The target was a bacterial XRE family transcriptional regulator, possibly a single domain of it.

Target sequence: MTVMERFSIMLGMHSNREIIRTWGRQQLATDLGVPKERVRGWERWDSLPASYWRELLNKAPERNIDISGDLLIDIAARD

Starting nanobody, numbered sequentially along the chain: QVQLVESGGGLVQAGGSLRLSCAASGSIFSDSFMGWYRQAPGKQRELVAAILRDGLEFYADSVKGRFTISRDNAKNTVYLQMNSLKPGDTAVYYCNLNQMEGPRRIRYWGQGTQVTVSS

Predicted complex (target, then binder):
């Protein structure tokens, strides 16, 4: 993945749904130890329970996904 | 339903300290998190700090090293210790509780408490 491609992906992550799509539903379900159907529900409702955020942030570097606590908080705070 | 009650605001000289408290009551779930936002006149509300129930803390860059968020889960209360206050910290500070209620993320806000830092 080029620097331009990573920059483009990072610019597109403005929602929980976009984070889930970038991670991939199957991979995220495996990484968090939850059924894929649960991740699909999170994507449908554009939500990601805060109880999973520590594990999400711990594993994001392993997937070369640039998310932060500030991003997760900002997304959750929007109407 | 959830109610939030802030306290601890006031007037303080630059370099001083204040401690804000926010007590939450009502139907509070295990995935909830709480935090503080602030809004100065003519500016948008901005995150100051947030804390998850497992103790994970988040801070805005502008307050890192000066402010500390903490919580008492037994009382459903969060605290914001604000040290080395600057005139730029002057704002109304709002407590926030955020949780999943079924499939929806629901946000609760306190009434706000004024913090004024004089030079």

All structures and binding outcomes described here were computed, not measured.

The first step made M100E/R107N in the binder's CDR3. Met100 had rested against target Ser47, while Arg107 had hydrogen-bonded to the backbone of target Ala76 and Arg78 and lain against Ala77 and Asp79. Introducing the pair increased predicted affinity, and this variant became the reference, the design on which further steps were built. Glu100 hydrogen-bonded to target Ser47, and Asn107 to target Asp79 and the Ala77 backbone. These bonds may have outweighed contacts lost elsewhere, though neither substitution could be credited alone.

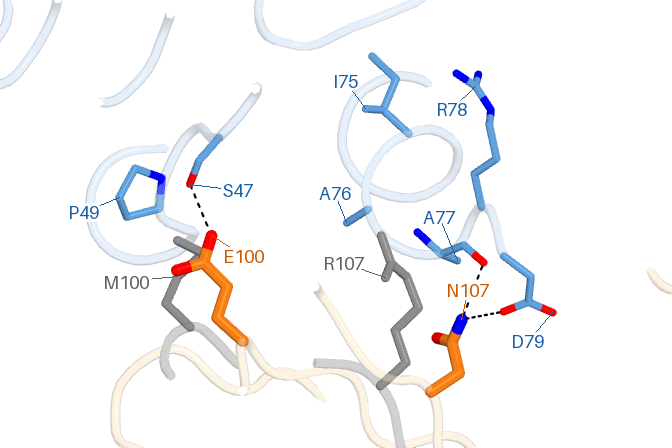
M100E and R107N near target Ser47 and Ala76 to Asp79, with old side chains in gray, new ones in orange and target residues in blue. The close-ups each come from a single predicted structure, whose polar contacts are dashed; the description keeps to bonds found in a majority of the models.

Next came A50T/D54I in CDR2, where binder Ala50 had touched target Ile73 and binder Asp54 had formed a salt bridge with target Arg54. The computed verdict was strongly unfavorable, and the reference stood. Thr50 still met target Ile73, but binder Phe33 no longer did. Ile54 kept a backbone hydrogen bond to target Arg54 but could not pair with its charge, a likely part of the cost.

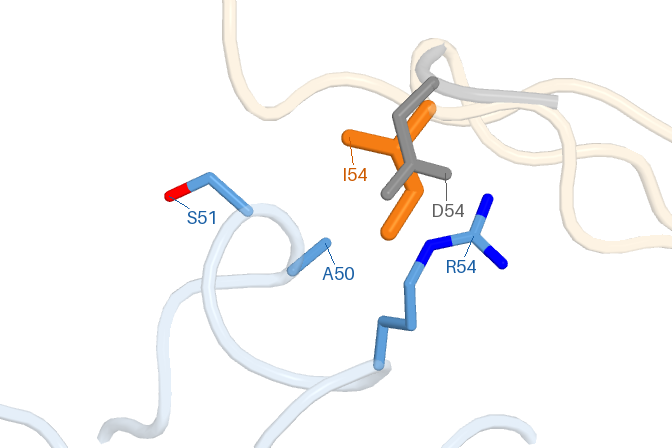
D54I beside target Ala50, Ser51 and Arg54.

G55D/Y59V changed CDR2 residues that had only grazed target Arg54 and Asp70, respectively. For this variant, predicted affinity declined, and it was dropped. Asp55 made no salt bridge with the nearby arginine, and Val59 had no stable partner. Such marginal contacts did not explain the decline.

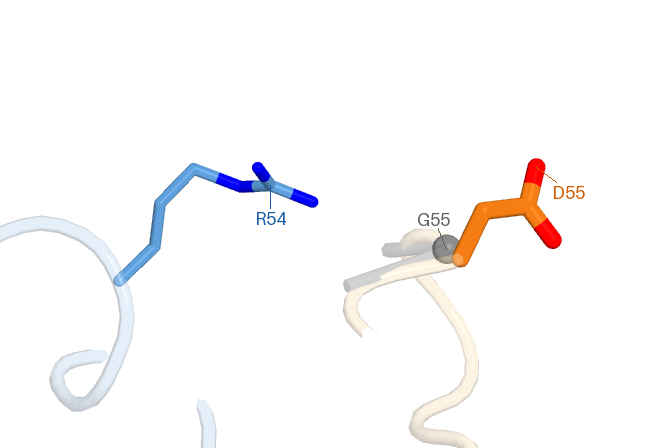
G55D beside target Arg54.

G55D/L56H repeated the aspartate and also replaced binder Leu56, which had lain against target Arg54. Introducing them sharply decreased predicted affinity, and neither was kept. The binder could not be placed reliably, so its new contacts were unknown. Histidine may have suited the hydrocarbon stem of arginine less well than leucine did.

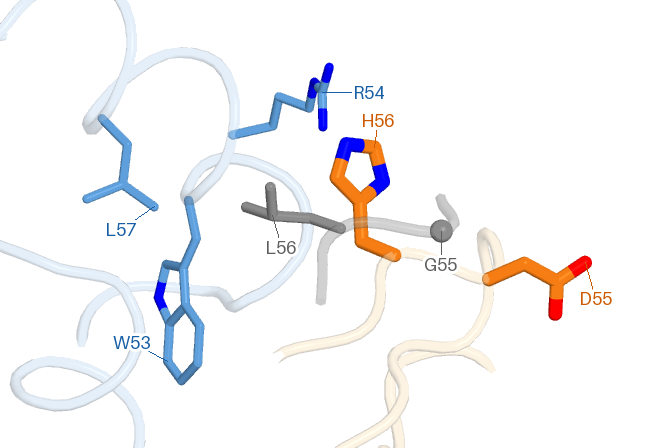
G55D and L56H near target Trp53, Arg54 and Leu57.

E100W/P103F put aromatic rings into CDR3, where Glu100 had bonded to target Ser47 and Pro103 had touched target Trp45. The predicted effect on binding was favorable, and both entered the reference. Trp100 kept a hydrogen bond to target Ser47 while covering Leu48, Pro49, Ala50, Trp53 and Ala76. Phe103 lay along the target helix bearing Arg38, Gly41, Trp42 and Trp45, and its backbone bonded to Ser47. Binder Asp31 also gained hydrogen bonds to target Ala50 and Ser51. Burying more nonpolar surface under large rings probably drove the gain.

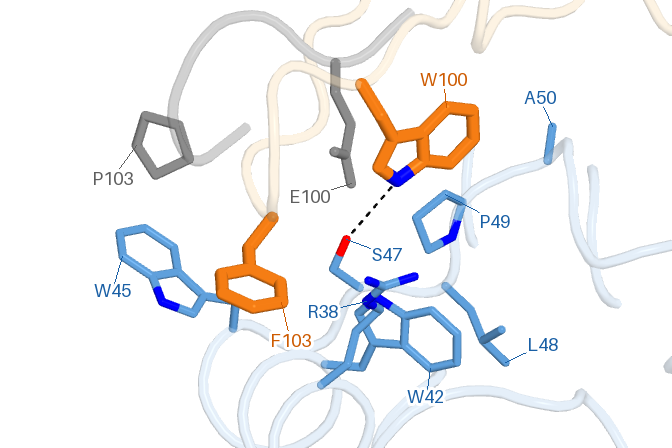
E100W and P103F among target Arg38, Trp42, Trp45 and Ser47 to Ala50.

F58E/F103W enlarged the ring on that helix and replaced CDR2 Phe58, which had sat against target Leu57, Gly69 and Ile73. The variant's predicted affinity fell steeply, and it was discarded. No dependable arrangement of the complex emerged. A carboxylate on a nonpolar patch was a plausible cause, although tryptophan might also have been too bulky.

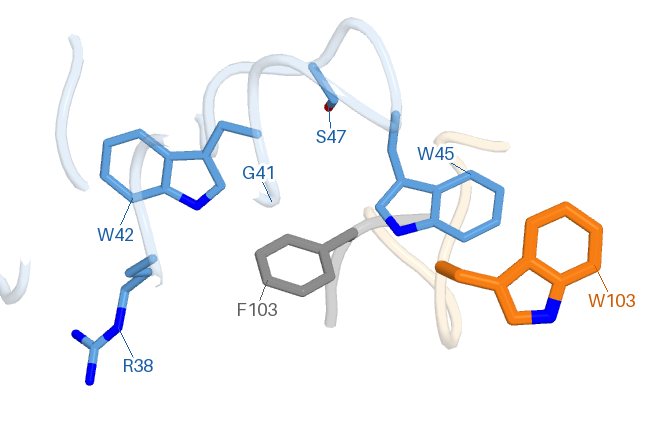
F103W beside target Arg38, Gly41, Trp42, Trp45 and Ser47.

D31L/W100I replaced CDR1 Asp31, bonded to target Ala50 and Ser51, and binder Trp100, spread over target Ser47 to Ala50, Trp53 and Ala76. Introducing these substitutions lowered modelled affinity, so the reference was retained. Neither new side chain held a lasting contact, and binder Phe103 lost part of its hold. Hydrophobicity alone seemed insufficient: leucine lacked aspartate's hydrogen-bonding group, and isoleucine lacked tryptophan's reach.

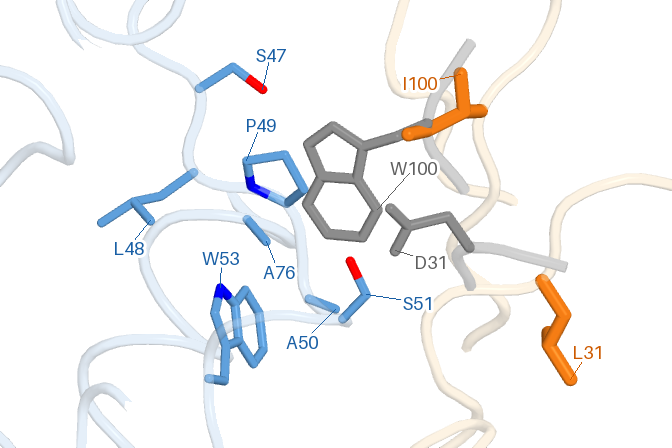
D31L and W100I near target Ser47 to Ser51, Trp53 and Ala76.

In D54I/F58S, the outgoing binder residues were Asp54, paired with target Arg54, and Phe58, seated on target Leu57, Gly69 and Ile73. The prediction was strongly unfavorable, and the pair was set aside. The binder's position became uncertain, plausibly because CDR2 had given up a charge pair and a hydrophobic anchor together.

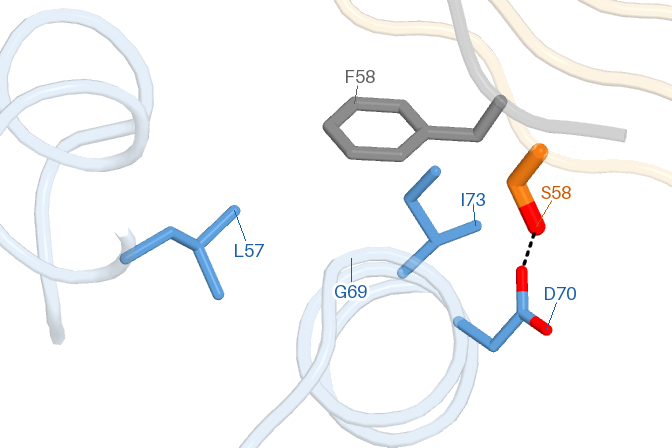
F58S beside target Leu57, Gly69, Asp70 and Ile73.

S32N changed a CDR1 serine that had just brushed target Ala50. For this variant, predicted affinity improved, making it the reference. Asn32 likewise only skimmed that alanine, and no contact was gained elsewhere. The benefit belonged to this substitution, but the contacts did not reveal why.

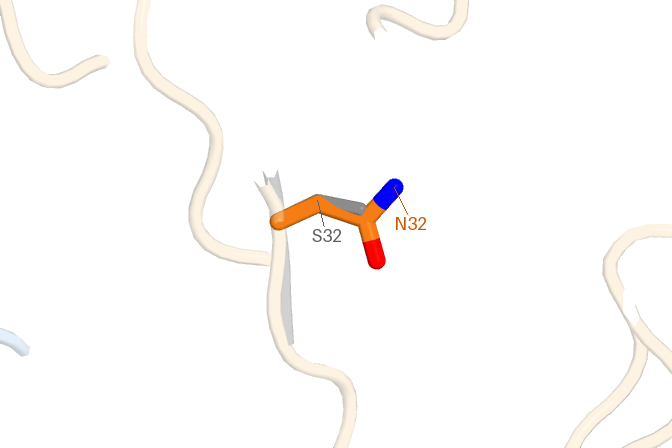
S32N, with no target residue close enough to be drawn.

N32S/N107R restored two starting residues. Asn32 had been at the edge of target Ala50, and Asn107 had bonded to target Asp79 and the Ala77 backbone. Introducing the reversions greatly decreased predicted affinity, and both asparagines stayed. Ser32 remained peripheral, while Arg107 made backbone hydrogen bonds and a salt bridge to target Asp79. These attractive-looking contacts did not account for the loss, though its direction agreed with the earlier steps at both positions.

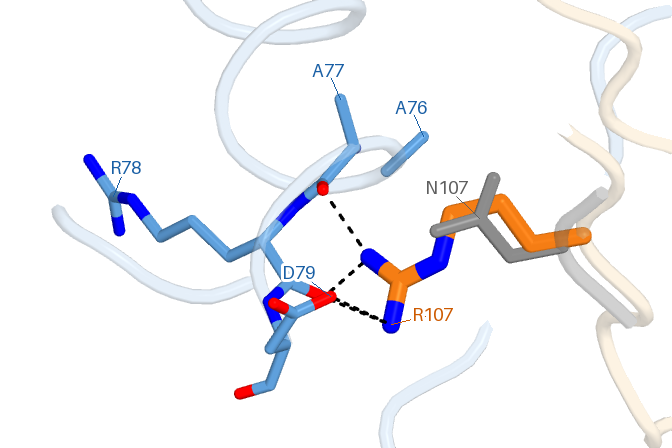
N107R beside target Ala76 to Asp79.

G55N/R105A altered binder Gly55, on the fringe of target Arg54, and CDR3 Arg105, which had leaned on target Ala76 and bonded to the Ala76 and Arg78 backbone. The computed effect was about neutral, and the reference was unchanged. Asn55 stayed marginal, Ala105 bonded through its backbone to target Ser47, and binder Phe103 lost some packing. The long arginine therefore appeared dispensable.

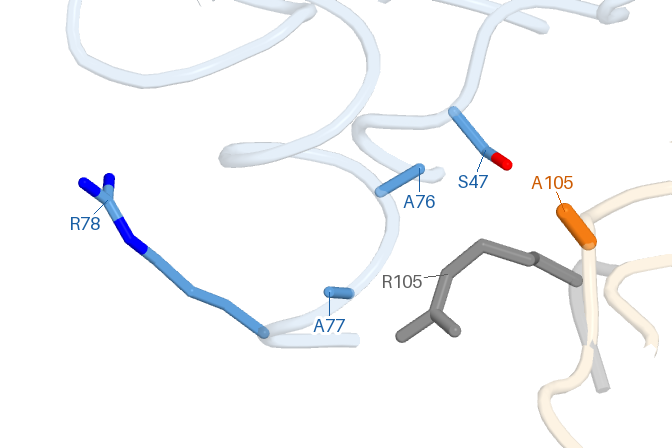
R105A near target Ser47 and Ala76 to Arg78.

D31S/D54R exchanged two binder aspartates: Asp31, hydrogen-bonded to target Ala50 and Ser51, and Asp54, salt-bridged to target Arg54. For this variant, predicted affinity declined sharply, and neither substitution was carried forward. The modelled complex was too uncertain for contacts to be read. Setting one arginine opposite another probably turned attraction into repulsion, and serine may have been too short to reproduce the bonds of Asp31.

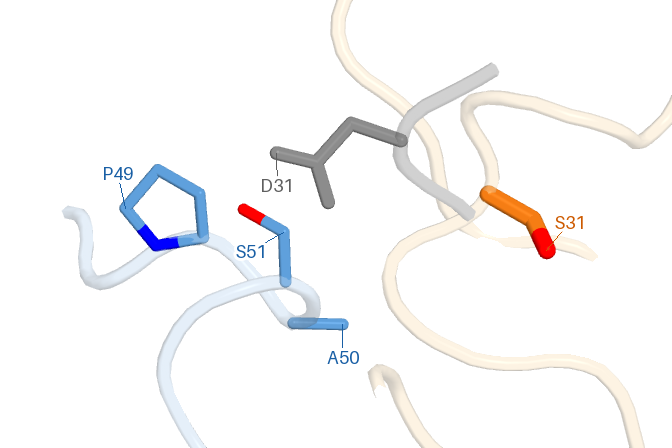
D31S near target Pro49, Ala50 and Ser51, with the variant laid onto the reference's pose.

L56E/N107V replaced binder Leu56, lying on target Arg54, and Asn107, bonded to target Ala77 and Asp79. Introducing them took predicted affinity far below that of the reference, which was kept. Glu56 preserved the packing and added a salt bridge to target Arg54, but Val107 merely grazed target Ala76. The lost hydrogen bonds at 107 may have mattered, or the new charge pair may not have repaid the cost of stripping water from glutamate.

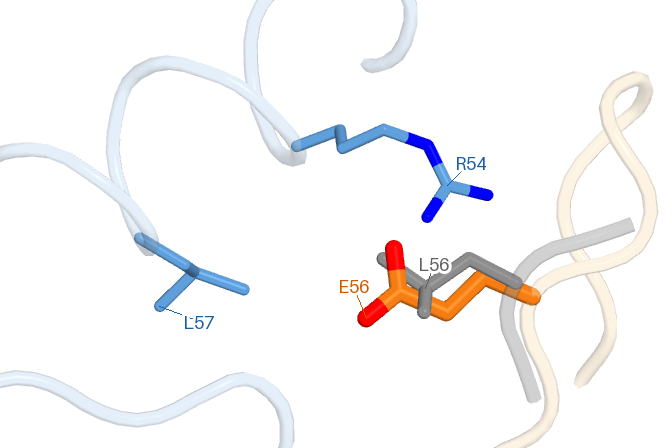
L56E beside target Arg54 and Leu57.

N98S/R105T shortened two CDR3 side chains. Asn98 had by then only skimmed target Ala76 and Ala77, while Arg105 had rested on target Ala76 and bonded to the Ala76 and Arg78 backbone. The computed call was favorable, and the variant became the reference. Ser98 stayed marginal, whereas Thr105 kept the contact with target Ala76 and hydrogen-bonded to Ser47. In the binder's framework, Tyr37 gained a bond to target Asp74 and Leu47 met target Asp70. Binder Asn107 traded its bonds to target Ala77 and Asp79 for one to the Ala76 backbone. The smaller side chains may have let the binder settle more snugly, though their shares could not be separated.

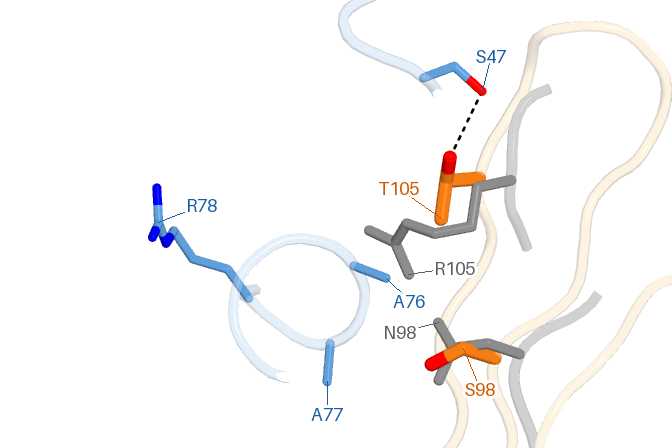
N98S and R105T near target Ser47 and Ala76 to Arg78.

D31Y/Y59R replaced binder Asp31, bonded to target Ala50 and Ser51, and binder Tyr59, at the edge of target Asp70. For this variant, modelled affinity fell a long way, and the reference stood. Tyr31 found no lasting partner, and Arg59 remained peripheral despite the nearby acid. Binder Trp100 also lost its bond to target Ser47 and its packing on Leu48 and Ala50. A bulky ring at 31 may thus have both erased the aspartate's bonds and unsettled the tryptophan.

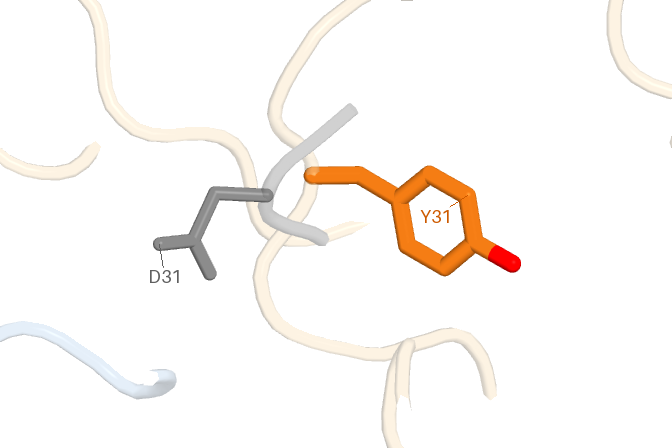
D31Y, with the old binder laid onto the new pose and no target residue close enough to be drawn.

S98N/F103Y reverted binder Ser98, which had brushed target Ala76 and Ala77, and added a hydroxyl to binder Phe103, which had covered target Arg38, Gly41, Trp42 and Trp45. Introducing the pair decreased predicted affinity, and it was not adopted. Asn98 remained marginal, and Tyr103 retained only target Trp45. Binder Trp100 picked up packing on target Trp42 and Ser47, but it and binder Tyr37 each lost a hydrogen bond. The hydroxyl may have fitted poorly against the helix, although the reversion could also have contributed.

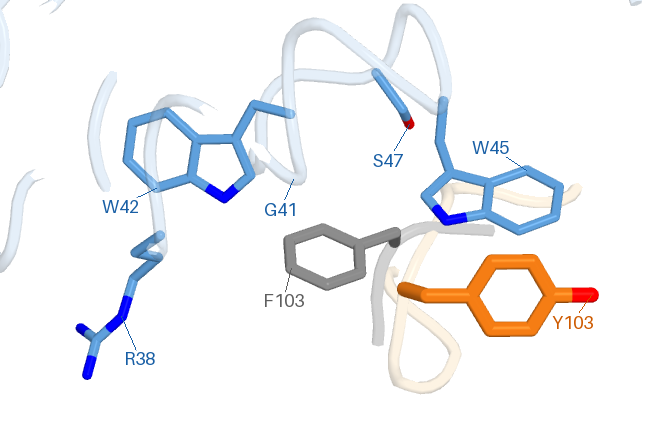
F103Y beside target Arg38, Gly41, Trp42, Trp45 and Ser47.

D31T/L56F changed binder Asp31, the partner of target Ala50 and Ser51, and binder Leu56, which had lain on target Arg54. The predicted effect was strongly unfavorable, and the reference was retained. No reliable placement was found, leaving the cause open. Threonine may have been a poor stand-in for the carboxylate, or the rigid ring too large for leucine's place.

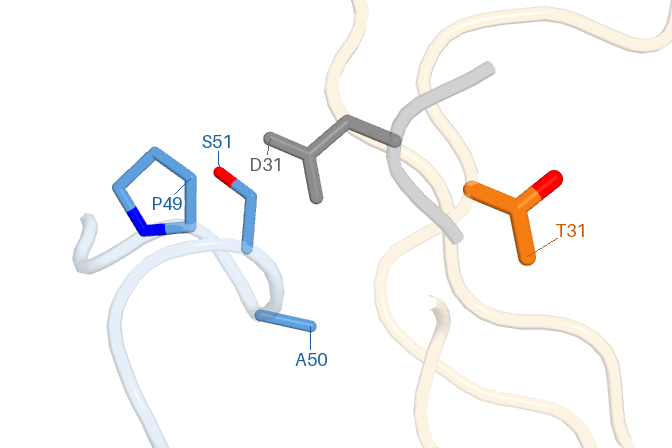
D31T near target Pro49, Ala50 and Ser51, with the variant laid onto the reference's pose.

The best design overall was the reference reached with N98S/R105T, which differed from the start by S32N/N98S/M100W/P103F/R105T/R107N. It was predicted to bind far better than the starting nanobody, and its interface was modelled with confidence.

Final sequence: QVQLVESGGGLVQAGGSLRLSCAASGSIFSDNFMGWYRQAPGKQRELVAAILRDGLEFYADSVKGRFTISRDNAKNTVYLQMNSLKPGDTAVYYCNLSQWEGFRTINYWGQGTQVTVSS

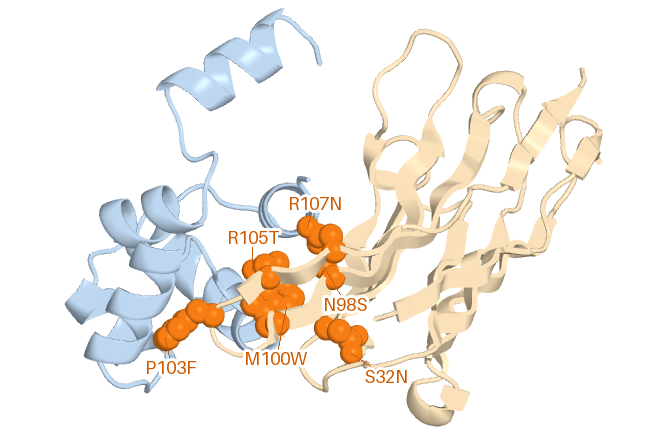
The whole final complex, with the target in pale blue, the binder in pale orange and the side chains that differ from the start as orange spheres.

Taken together, the predictions favored aromatic side chains on the target's largely nonpolar patches: binder Trp100 over target Leu48 to Ala50, Trp53 and Ala76, binder Phe103 along the helix from Arg38 to Trp45, and binder Phe58 on target Leu57, Gly69 and Ile73. Binder Phe33, Leu47, Ala50 and Leu52 completed the packing around target Trp53 and Ile73. Around this core, they favored aspartate at 31 to bond with target Ala50 and Ser51, and aspartate at 54 with leucine at 56 to hold target Arg54. Short polar residues suited 105 and 107, near target Ser47 and Ala76 to Arg78. Binder Asn32 helped for reasons the contacts did not show, and Ser98 was never tested alone.

The predictions went against variants that replaced either aspartate or Leu56, put a polar residue at 58 or isoleucine at 100, enlarged the ring at 103, or put arginine or valine at 107. Each of these came paired with another substitution, so individual blame remained an inference. New salt bridges at 56 and 107 did not rescue their variants, and the computed preference was for well-fitted rings surrounded by short hydrogen-bonding side chains.